The target, a Sel1 repeat family protein from Micromonosporaceae, offers a largely helical site where acidic side chains lie among nonpolar ones. A binder must cover the greasy groups without burying charges unpartnered. All structures and binding effects here are computed predictions, and may be mistaken.

Target sequence: MPSMRDQPTAQQLLTLARAGDLEPILHLCDLDGHGDLLAYKWLTVAADFGHDDADDLIDDVLQVTSLRYDDDSSLTGEVHFELGVAYLTGGDGLPVDPELARRHLTAAADARYPAGIQGGDELVEAARAALTGGDRPLFDAIYPPAT

Starting minibinder: MSKKQEIRKKYLVRKLKDFSKEEKKEFLKNYLKRLIEKQGLEEEEIEFVEEIIKNVKSLEEALEVIKKLSSFKGKDFLKEVYKEIFEQ

Predicted starting complex, target first:
Amino acid sequence: MPSMRDQPTAQQLLTLARAGDLEPILHLCDLDGHGDLLAYKWLTVAADFGHDDADDLIDDVLQVTSLRYDDDSSLTGEVHFELGVAYLTGGDGLPVDPELARRHLTAAADARYPAGIQGGDELVEAARAALTGGDRPLFDAIYPPAT
Amino acid sequence: MSKKQEIRKKYLVRKLKDFSKEEKKEFLKNYLKRLIEKQGLEEEEIEFVEEIIKNVKSLEEALEVIKKLSSFKGKDFLKEVYKEIFEQ
């Protein structure tokens, strides 16, 4: 488990995003590894919850960080794929919200994630297998099953 | 400035403070491009701003561009960030 100085938990971050308490989320950019990507993810969740002031911060983070490398669209695509599935399933405590799920899955597909990476087909099928009932058609419209 | 804009300013000043002069200029140019994309400008305004961005060579010139574009939202915010990272 990371220390208190290394990384907050997903539940802590969800609480901050839900409340629109953006400054601690911004400070994730100071963590080693994928801190910039984590800040991008949870600022995006805050914007999804209606905290429109997160939009400018998202743009600022993208502009001052290294998320512009060739792998950056794949990495932000990964965030959008994770969020899209989470909004379909209630993962990470997120509300089930098909419209948000559609927007994020579309953003991931536009970034060619996971389809554009090695092992991407397995990631798509794993996500499909985790879905039940009515959520499958929305996912299939964006990530068609193999024939 | 709103409380939310103060949070943005604190973040940008902290991150940009250690950037080189050239990196700070690149940030300003890219920020102006973001403002253009968000403003819904008339074609004449777009052409004017694009020519200025193309020819901006220093942050001092970019600040003068910002002053001339007083109708742009975000002008005052960018002036405050510039002040914190270059004039102190």

Each candidate is compared with the parent, the best design so far. Edited residues belong to the binder, and the partners they touch belong to the target.

## Candidate 1

Problem: Binder Lys10, in helix 1, pairs with target Glu23; the binder's own Glu23, in helix 2, has no steady partner. What do K10R and E23K do?

Solution: A predicted gain makes this the parent. Arg10 keeps the salt bridge, while Lys23 pairs with Asp70 and hydrogen-bonds to Leu67's backbone. Reversing a charge near an acidic surface plausibly helps, though neither edit is tested alone.

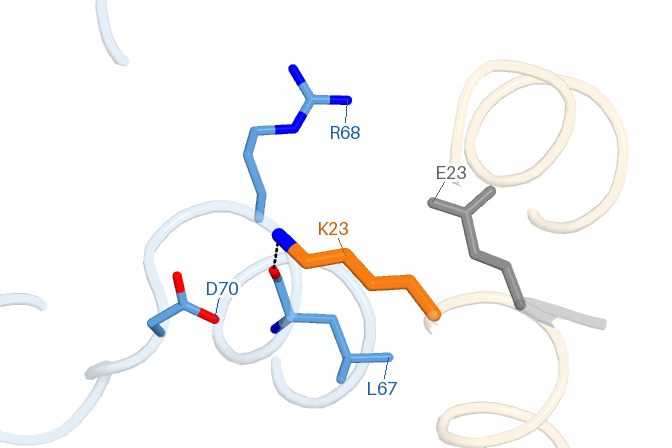
E23K near target Leu67, Arg68 and Asp70, with the old side chain gray, the new one orange and target residues blue. Only one of the repeated predictions is pictured each time, with dashes for its possible hydrogen bonds; a bond that most other predictions lack is treated as absent in the text.

## Candidate 2

Problem: In helix 2, Lys25 has no lasting target contact and Glu26 rests against Leu67. How do K25V and E26Q fare?

Solution: This candidate is expected to be a stronger binder and becomes the parent. Val25 stays clear of the target and Gln26 still meets Leu67, so contacts don't explain the gain.

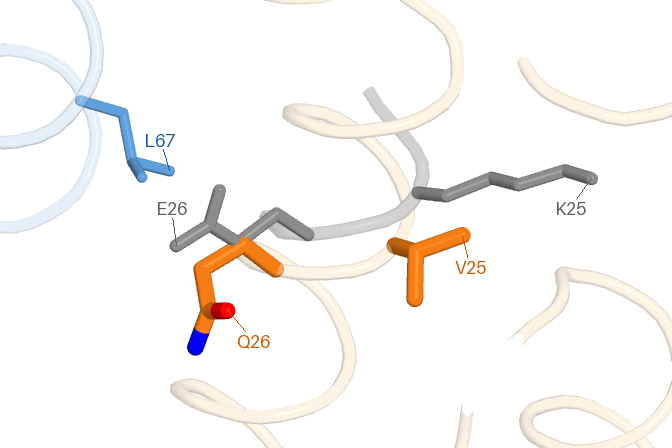
E26Q and K25V, with target Leu67.

## Candidate 3

Problem: Tyr11, in helix 1, lies against Leu26, Cys29, Asp60, Val61 and Val64; Asn30, in helix 2, hydrogen-bonds with Gln63 through a backbone atom. What follows from Y11I and N30L?

Solution: The predicted loss is large, with no reliable binding arrangement. Isoleucine probably cannot fill the ring's space, though N30L may contribute.

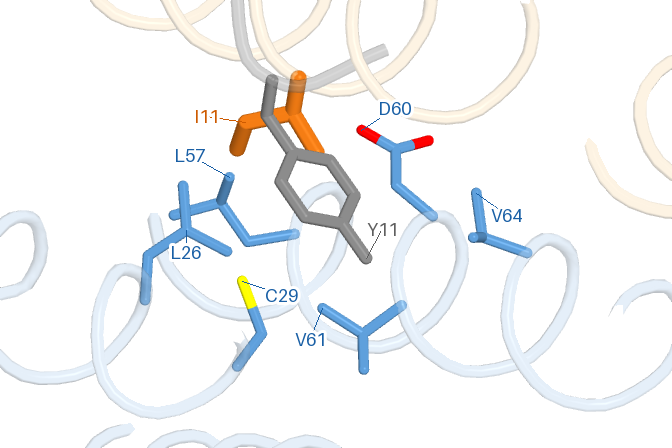
Y11I overlaid on the parent's pose, among target Leu26, Cys29, Asp60, Val61 and Val64.

## Candidate 4

Problem: Leu12, in helix 1, touches Asp60; Phe27, in helix 2, covers Gln63 and Leu67. What comes of L12I and F27L?

Solution: A weaker binder is expected. Ile12 still touches Asp60, but Leu27 reaches only Leu67. The smaller side chain may leave Gln63 poorly covered.

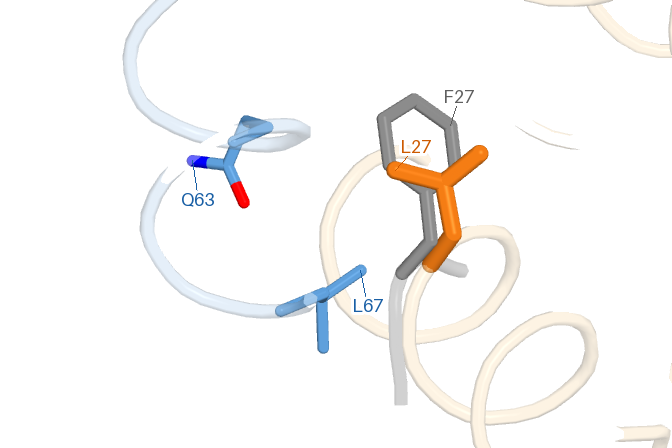
F27L beside target Gln63 and Leu67.

## Candidate 5

Problem: Leu12 meets Asp60, Gln26 meets Leu67 and Asn30 bonds with Gln63. Arg34, in helix 2, contacts Asp59 and Gln63 and pairs with Asp60. How do L12H, Q26F, N30T and R34K fare?

Solution: They bring a large predicted loss, and placement becomes uncertain. Lysine keeps arginine's charge without its broad hydrogen-bonding head, but any of the edits could be responsible.

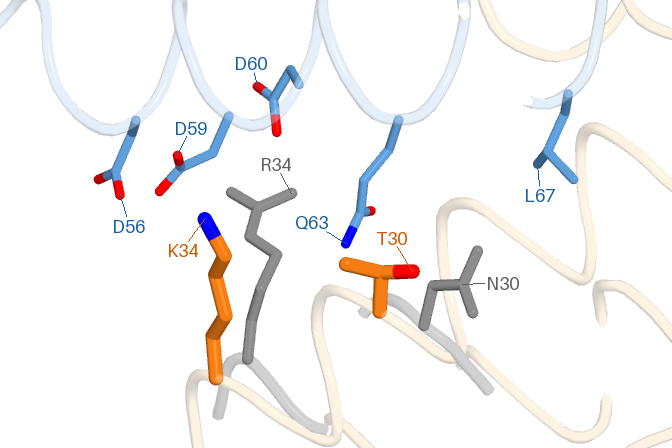
R34K and N30T overlaid on the parent's pose, near target Asp59, Asp60 and Gln63.

## Candidate 6

Problem: Loop residue Phe19 rests on Leu67 and Arg68, Lys23 engages Leu67 and Asp70, and Leu12 and Arg34 both meet Asp60. What about L12N, F19H, K23F and R34M?

Solution: This is expected to be a much weaker binder, with no dependable pose. Removing two positive charges while making two nonpolar positions more polar probably mismatches the site.

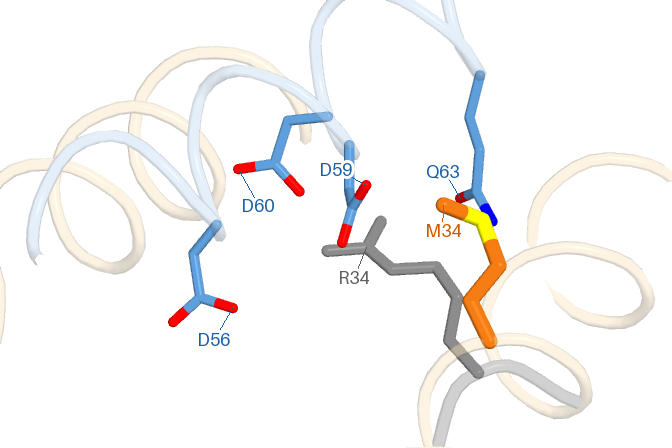
R34M overlaid on the parent's pose, near target Asp56, Asp59, Asp60 and Gln63.

## Candidate 7

Problem: Leu12 touches Asp60, and Tyr31 in helix 2 grazes Asp60 and Gln63. Glu6 (helix 1) and Phe86 (helix 5) lack steady partners. What do E6K, L12I, Y31M and F86M do?

Solution: The result is a predicted gain and a new parent. Ile12 keeps Asp60, while the other new residues make no lasting target contact. Binder Phe19 now reaches Val64 and Asn30 settles against Gln63, although Lys15 and Lys38 each lose a salt bridge. Subtle repacking or added positive charge may help. L12I also appears in candidate 4, which points toward F27L as the liability there.

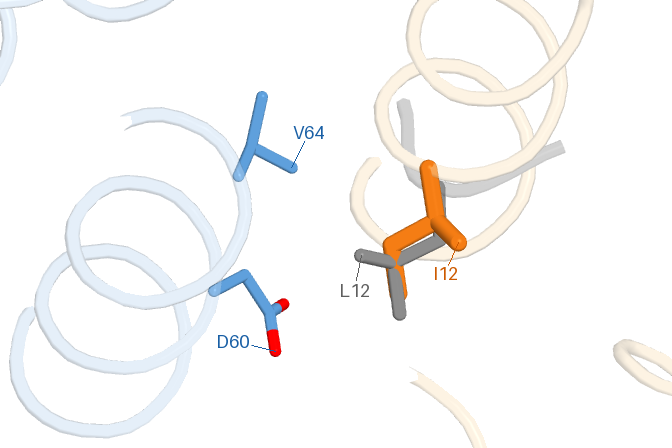
L12I beside target Asp60 and Val64.

## Candidate 8

Problem: Along helix 1, Lys4 touches Asp53, Ile7 touches target Glu23 and Arg14 pairs with Asp30. Lys23 engages Leu67 and Asp70. What follows from K4N, I7A, R14H and K23Y?

Solution: The candidate is expected to be a weaker binder. Asn4 hydrogen-bonds to Asp53 and the backbone of Gly20 and Leu22, and Ala7 keeps its partner, but His14 and Tyr23 only brush the target. The new bonds apparently cannot offset the lost charges.

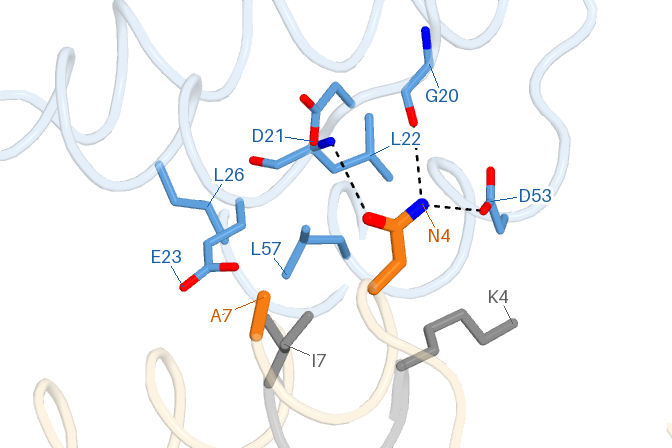
K4N and I7A near target Gly20, Leu22, Glu23 and Asp53.

## Candidate 9

Problem: Tyr11 occupies the patch around Leu26, Val61 and Val64, and Ile12 touches Asp60. How do Y11L and I12F fare?

Solution: A large predicted loss follows, without a credible pose. Both aliphatic replacements for Tyr11 now accompany losses, suggesting the ring matters, though Phe12 could also crowd Asp60.

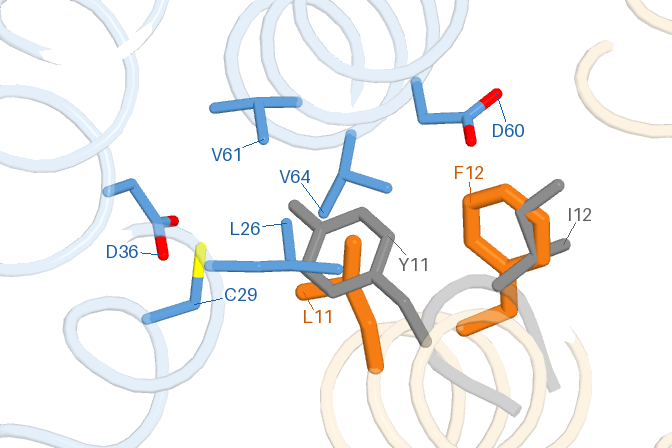
Y11L and I12F among target Leu26, Cys29, Asp60, Val61 and Val64.

## Candidate 10

Problem: Arg8, in helix 1, lies along Asp56 and Leu57 and pairs with Asp56 and Asp60; Arg14 pairs with Asp30. What comes of R8Y and R14L?

Solution: A much weaker binder is expected, and its position is unresolved. Neutral side chains cannot form these salt bridges, the likely cause.

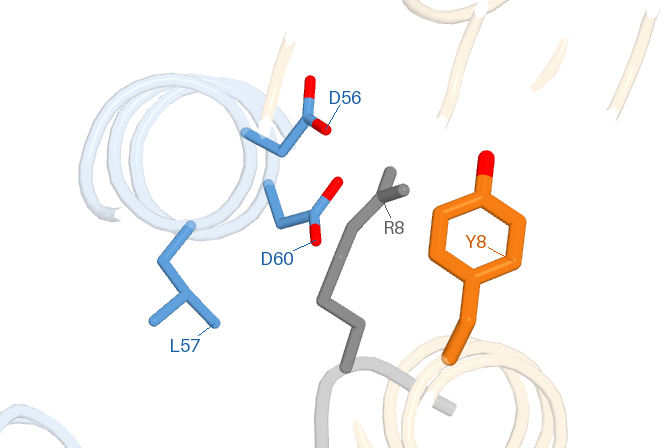
R8Y overlaid on the parent's pose, near target Asp56, Leu57 and Asp60.

## Candidate 11

Problem: Ile7 touches target Glu23, and Phe27 now spans Gln63, Val64 and Leu67. What do I7N and F27V do?

Solution: The predicted loss is large. Asn7 adds a hydrogen bond to that glutamate, but Val27 scarcely reaches Gln63 and Leu67. Valine seems too short to cover this surface.

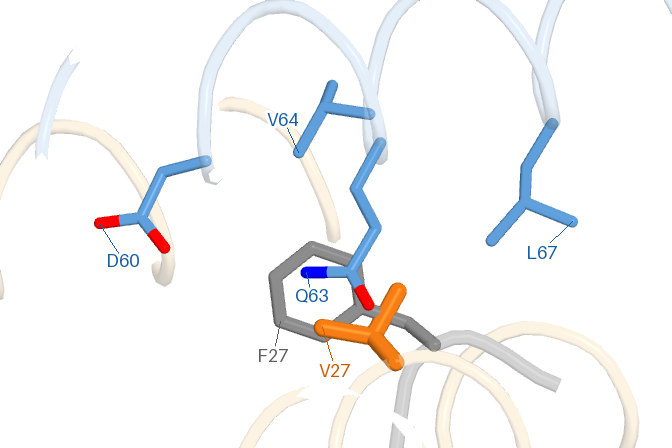
F27V facing target Gln63, Val64 and Leu67.

## Candidate 12

Problem: Ile12 sits against Asp60, and Phe27 against Gln63, Val64 and Leu67. What about I12T and F27Y?

Solution: This pair is expected to make a much weaker binder. Thr12 only grazes Asp60, Tyr27 loses Val64, and binder Arg34 switches its salt bridge from Asp60 to Asp59. Either new hydroxyl may disturb a close fit.

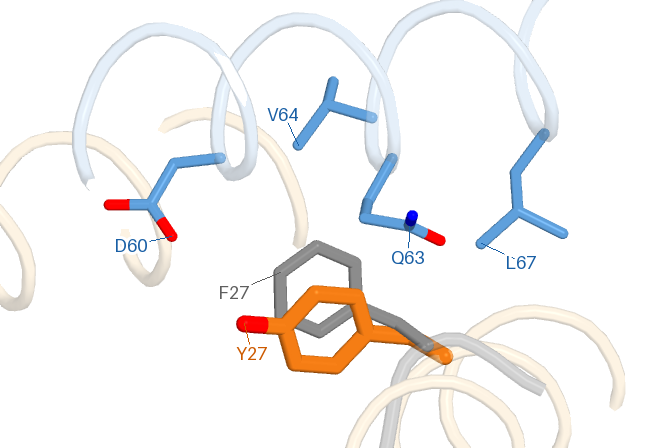
F27Y facing target Asp60, Gln63, Val64 and Leu67.

## Candidate 13

Problem: Ile12 meets Asp60, Phe19 covers Val64, Leu67 and Arg68, Gln26 meets Leu67, and Arg34 touches Asp59 and pairs with Asp60. How do I12N, F19L, Q26F and R34L fare?

Solution: No trustworthy pose emerges, and the predicted loss is large. Every replacement of Arg34 accompanies a steep loss, but position 12 changes each time too, so blame remains uncertain.

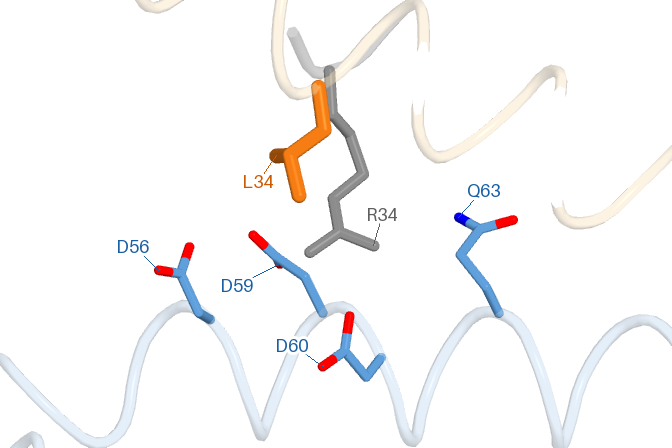
R34L overlaid on the parent's pose, near target Asp59, Asp60 and Gln63.

## Candidate 14

Problem: Ile12 touches Asp60; Ile53, in helix 3, has no steady target contact. What follows from I12L and I53V?

Solution: These conservative edits give a large predicted loss. Leu12 keeps Asp60 and Val53 stays off the target, while binder Phe19 loses Val64 and Lys38 regains Asp59. Since earlier parents carry Leu12, contacts hardly explain so steep a drop.

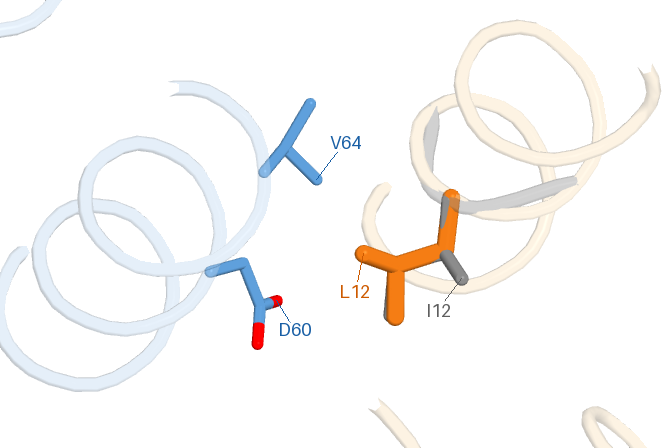
I12L beside target Asp60 and Val64.

## Candidate 15

Problem: Lys4 touches Asp53, and Arg10 pairs with target Glu23. What do K4Y and R10Y do?

Solution: A weaker binder is expected. Tyr4 keeps Asp53, Tyr10 merely brushes His27, and binder Lys23 loses Asp70. Rings appear to be poor substitutes for positive charge here.

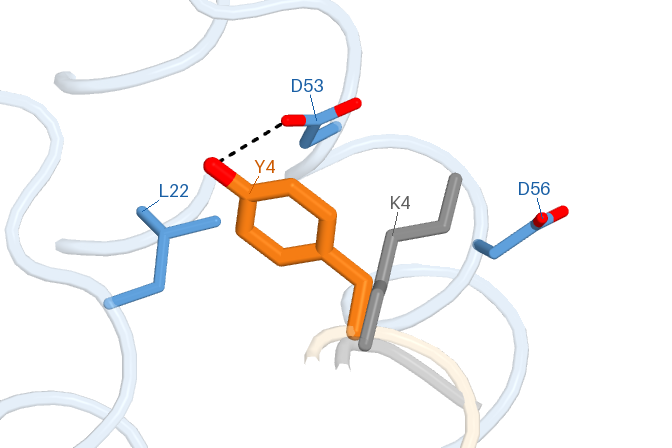
K4Y near target Leu22, Asp53 and Asp56.

## Candidate 16

Problem: Ile7 touches target Glu23, Arg8 pairs with Asp56 and Asp60, Ile12 meets Asp60, and Phe27 spans Gln63, Val64 and Leu67. What comes of I7H, R8H, I12N and F27W?

Solution: The predicted loss is large, and the binder finds no convincing placement. Mostly neutral histidine probably cannot replace Arg8, and tryptophan may be too bulky, though the effects cannot be separated.

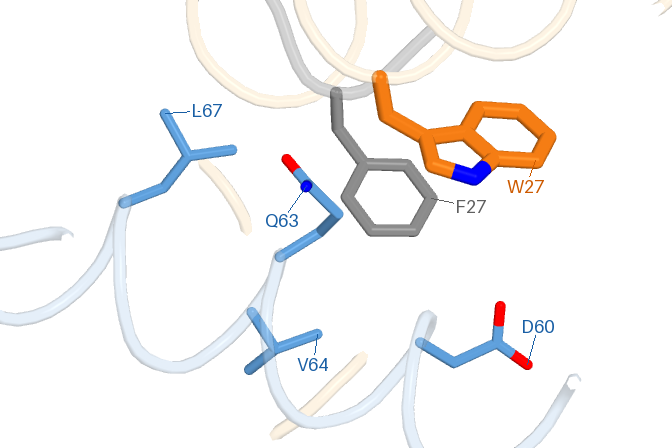
F27W overlaid on the parent's pose, near target Gln63, Val64 and Leu67.

## Candidate 17

Problem: Lys15, in helix 1, touches Cys29 and Val64, bonds to Cys29's backbone and pairs with Asp36, near positively charged Arg68. Lys23 engages Leu67 and Asp70. How do K15Q and K23R fare?

Solution: Predicted binding is essentially unchanged, so the parent stays. Gln15 keeps Val64 and hydrogen-bonds to Arg68; Arg23 keeps only the bond to Leu67's backbone. Relieved repulsion may balance the lost salt bridges.

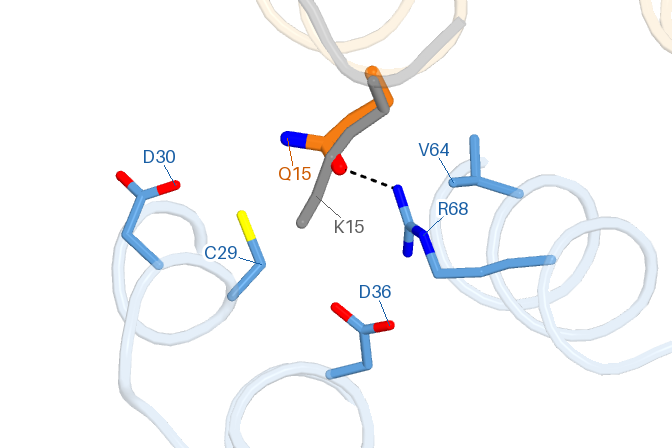
K15Q among target Cys29, Asp36, Val64 and Arg68.

## What the target wants

Candidate 7 is the best overall, carrying K10R, E23K, K25V, E26Q, E6K, L12I, Y31M and F86M. It has a confidently modelled interface and is expected to be a much stronger binder than the start.

Final sequence: MSKKQKIRKRYIVRKLKDFSKEKKVQFLKNMLKRLIEKQGLEEEEIEFVEEIIKNVKSLEEALEVIKKLSSFKGKDFLKEVYKEIMEQ

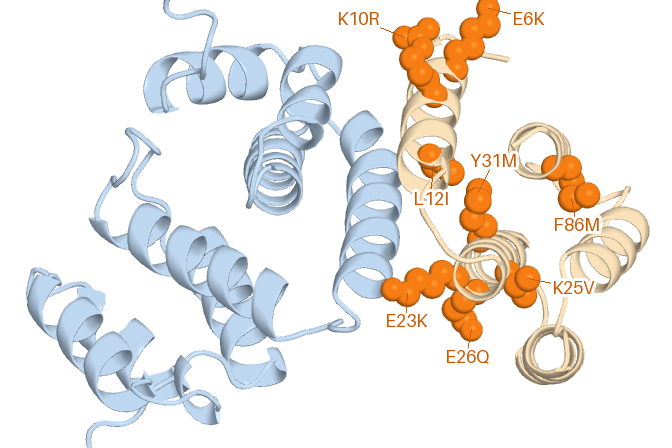
The final complex, with the target pale blue, the binder pale orange and side chains differing from the start as orange spheres.

Because edits always come in groups, each position's preference is an inference. The predictions favor aromatic binder residues over the target's nonpolar patches: Tyr11 against Leu26, Cys29, Val61 and Val64, with Phe19 and Phe27 over Val64 and Leu67. Beside them, isoleucine is preferred at binder position 12.

They also favor positive binder side chains facing the target's acids: Arg8 at Asp56 and Asp60, Arg34 at Asp60, Arg14 at Asp30 and Arg10 at Glu23. Lysine or arginine suits binder position 23, and position 15 appears to accept glutamine.

The predictions discourage removing those rings, making Phe27 smaller or larger, putting polar or bulky groups at position 12, and trading charge pairs for neutral contacts.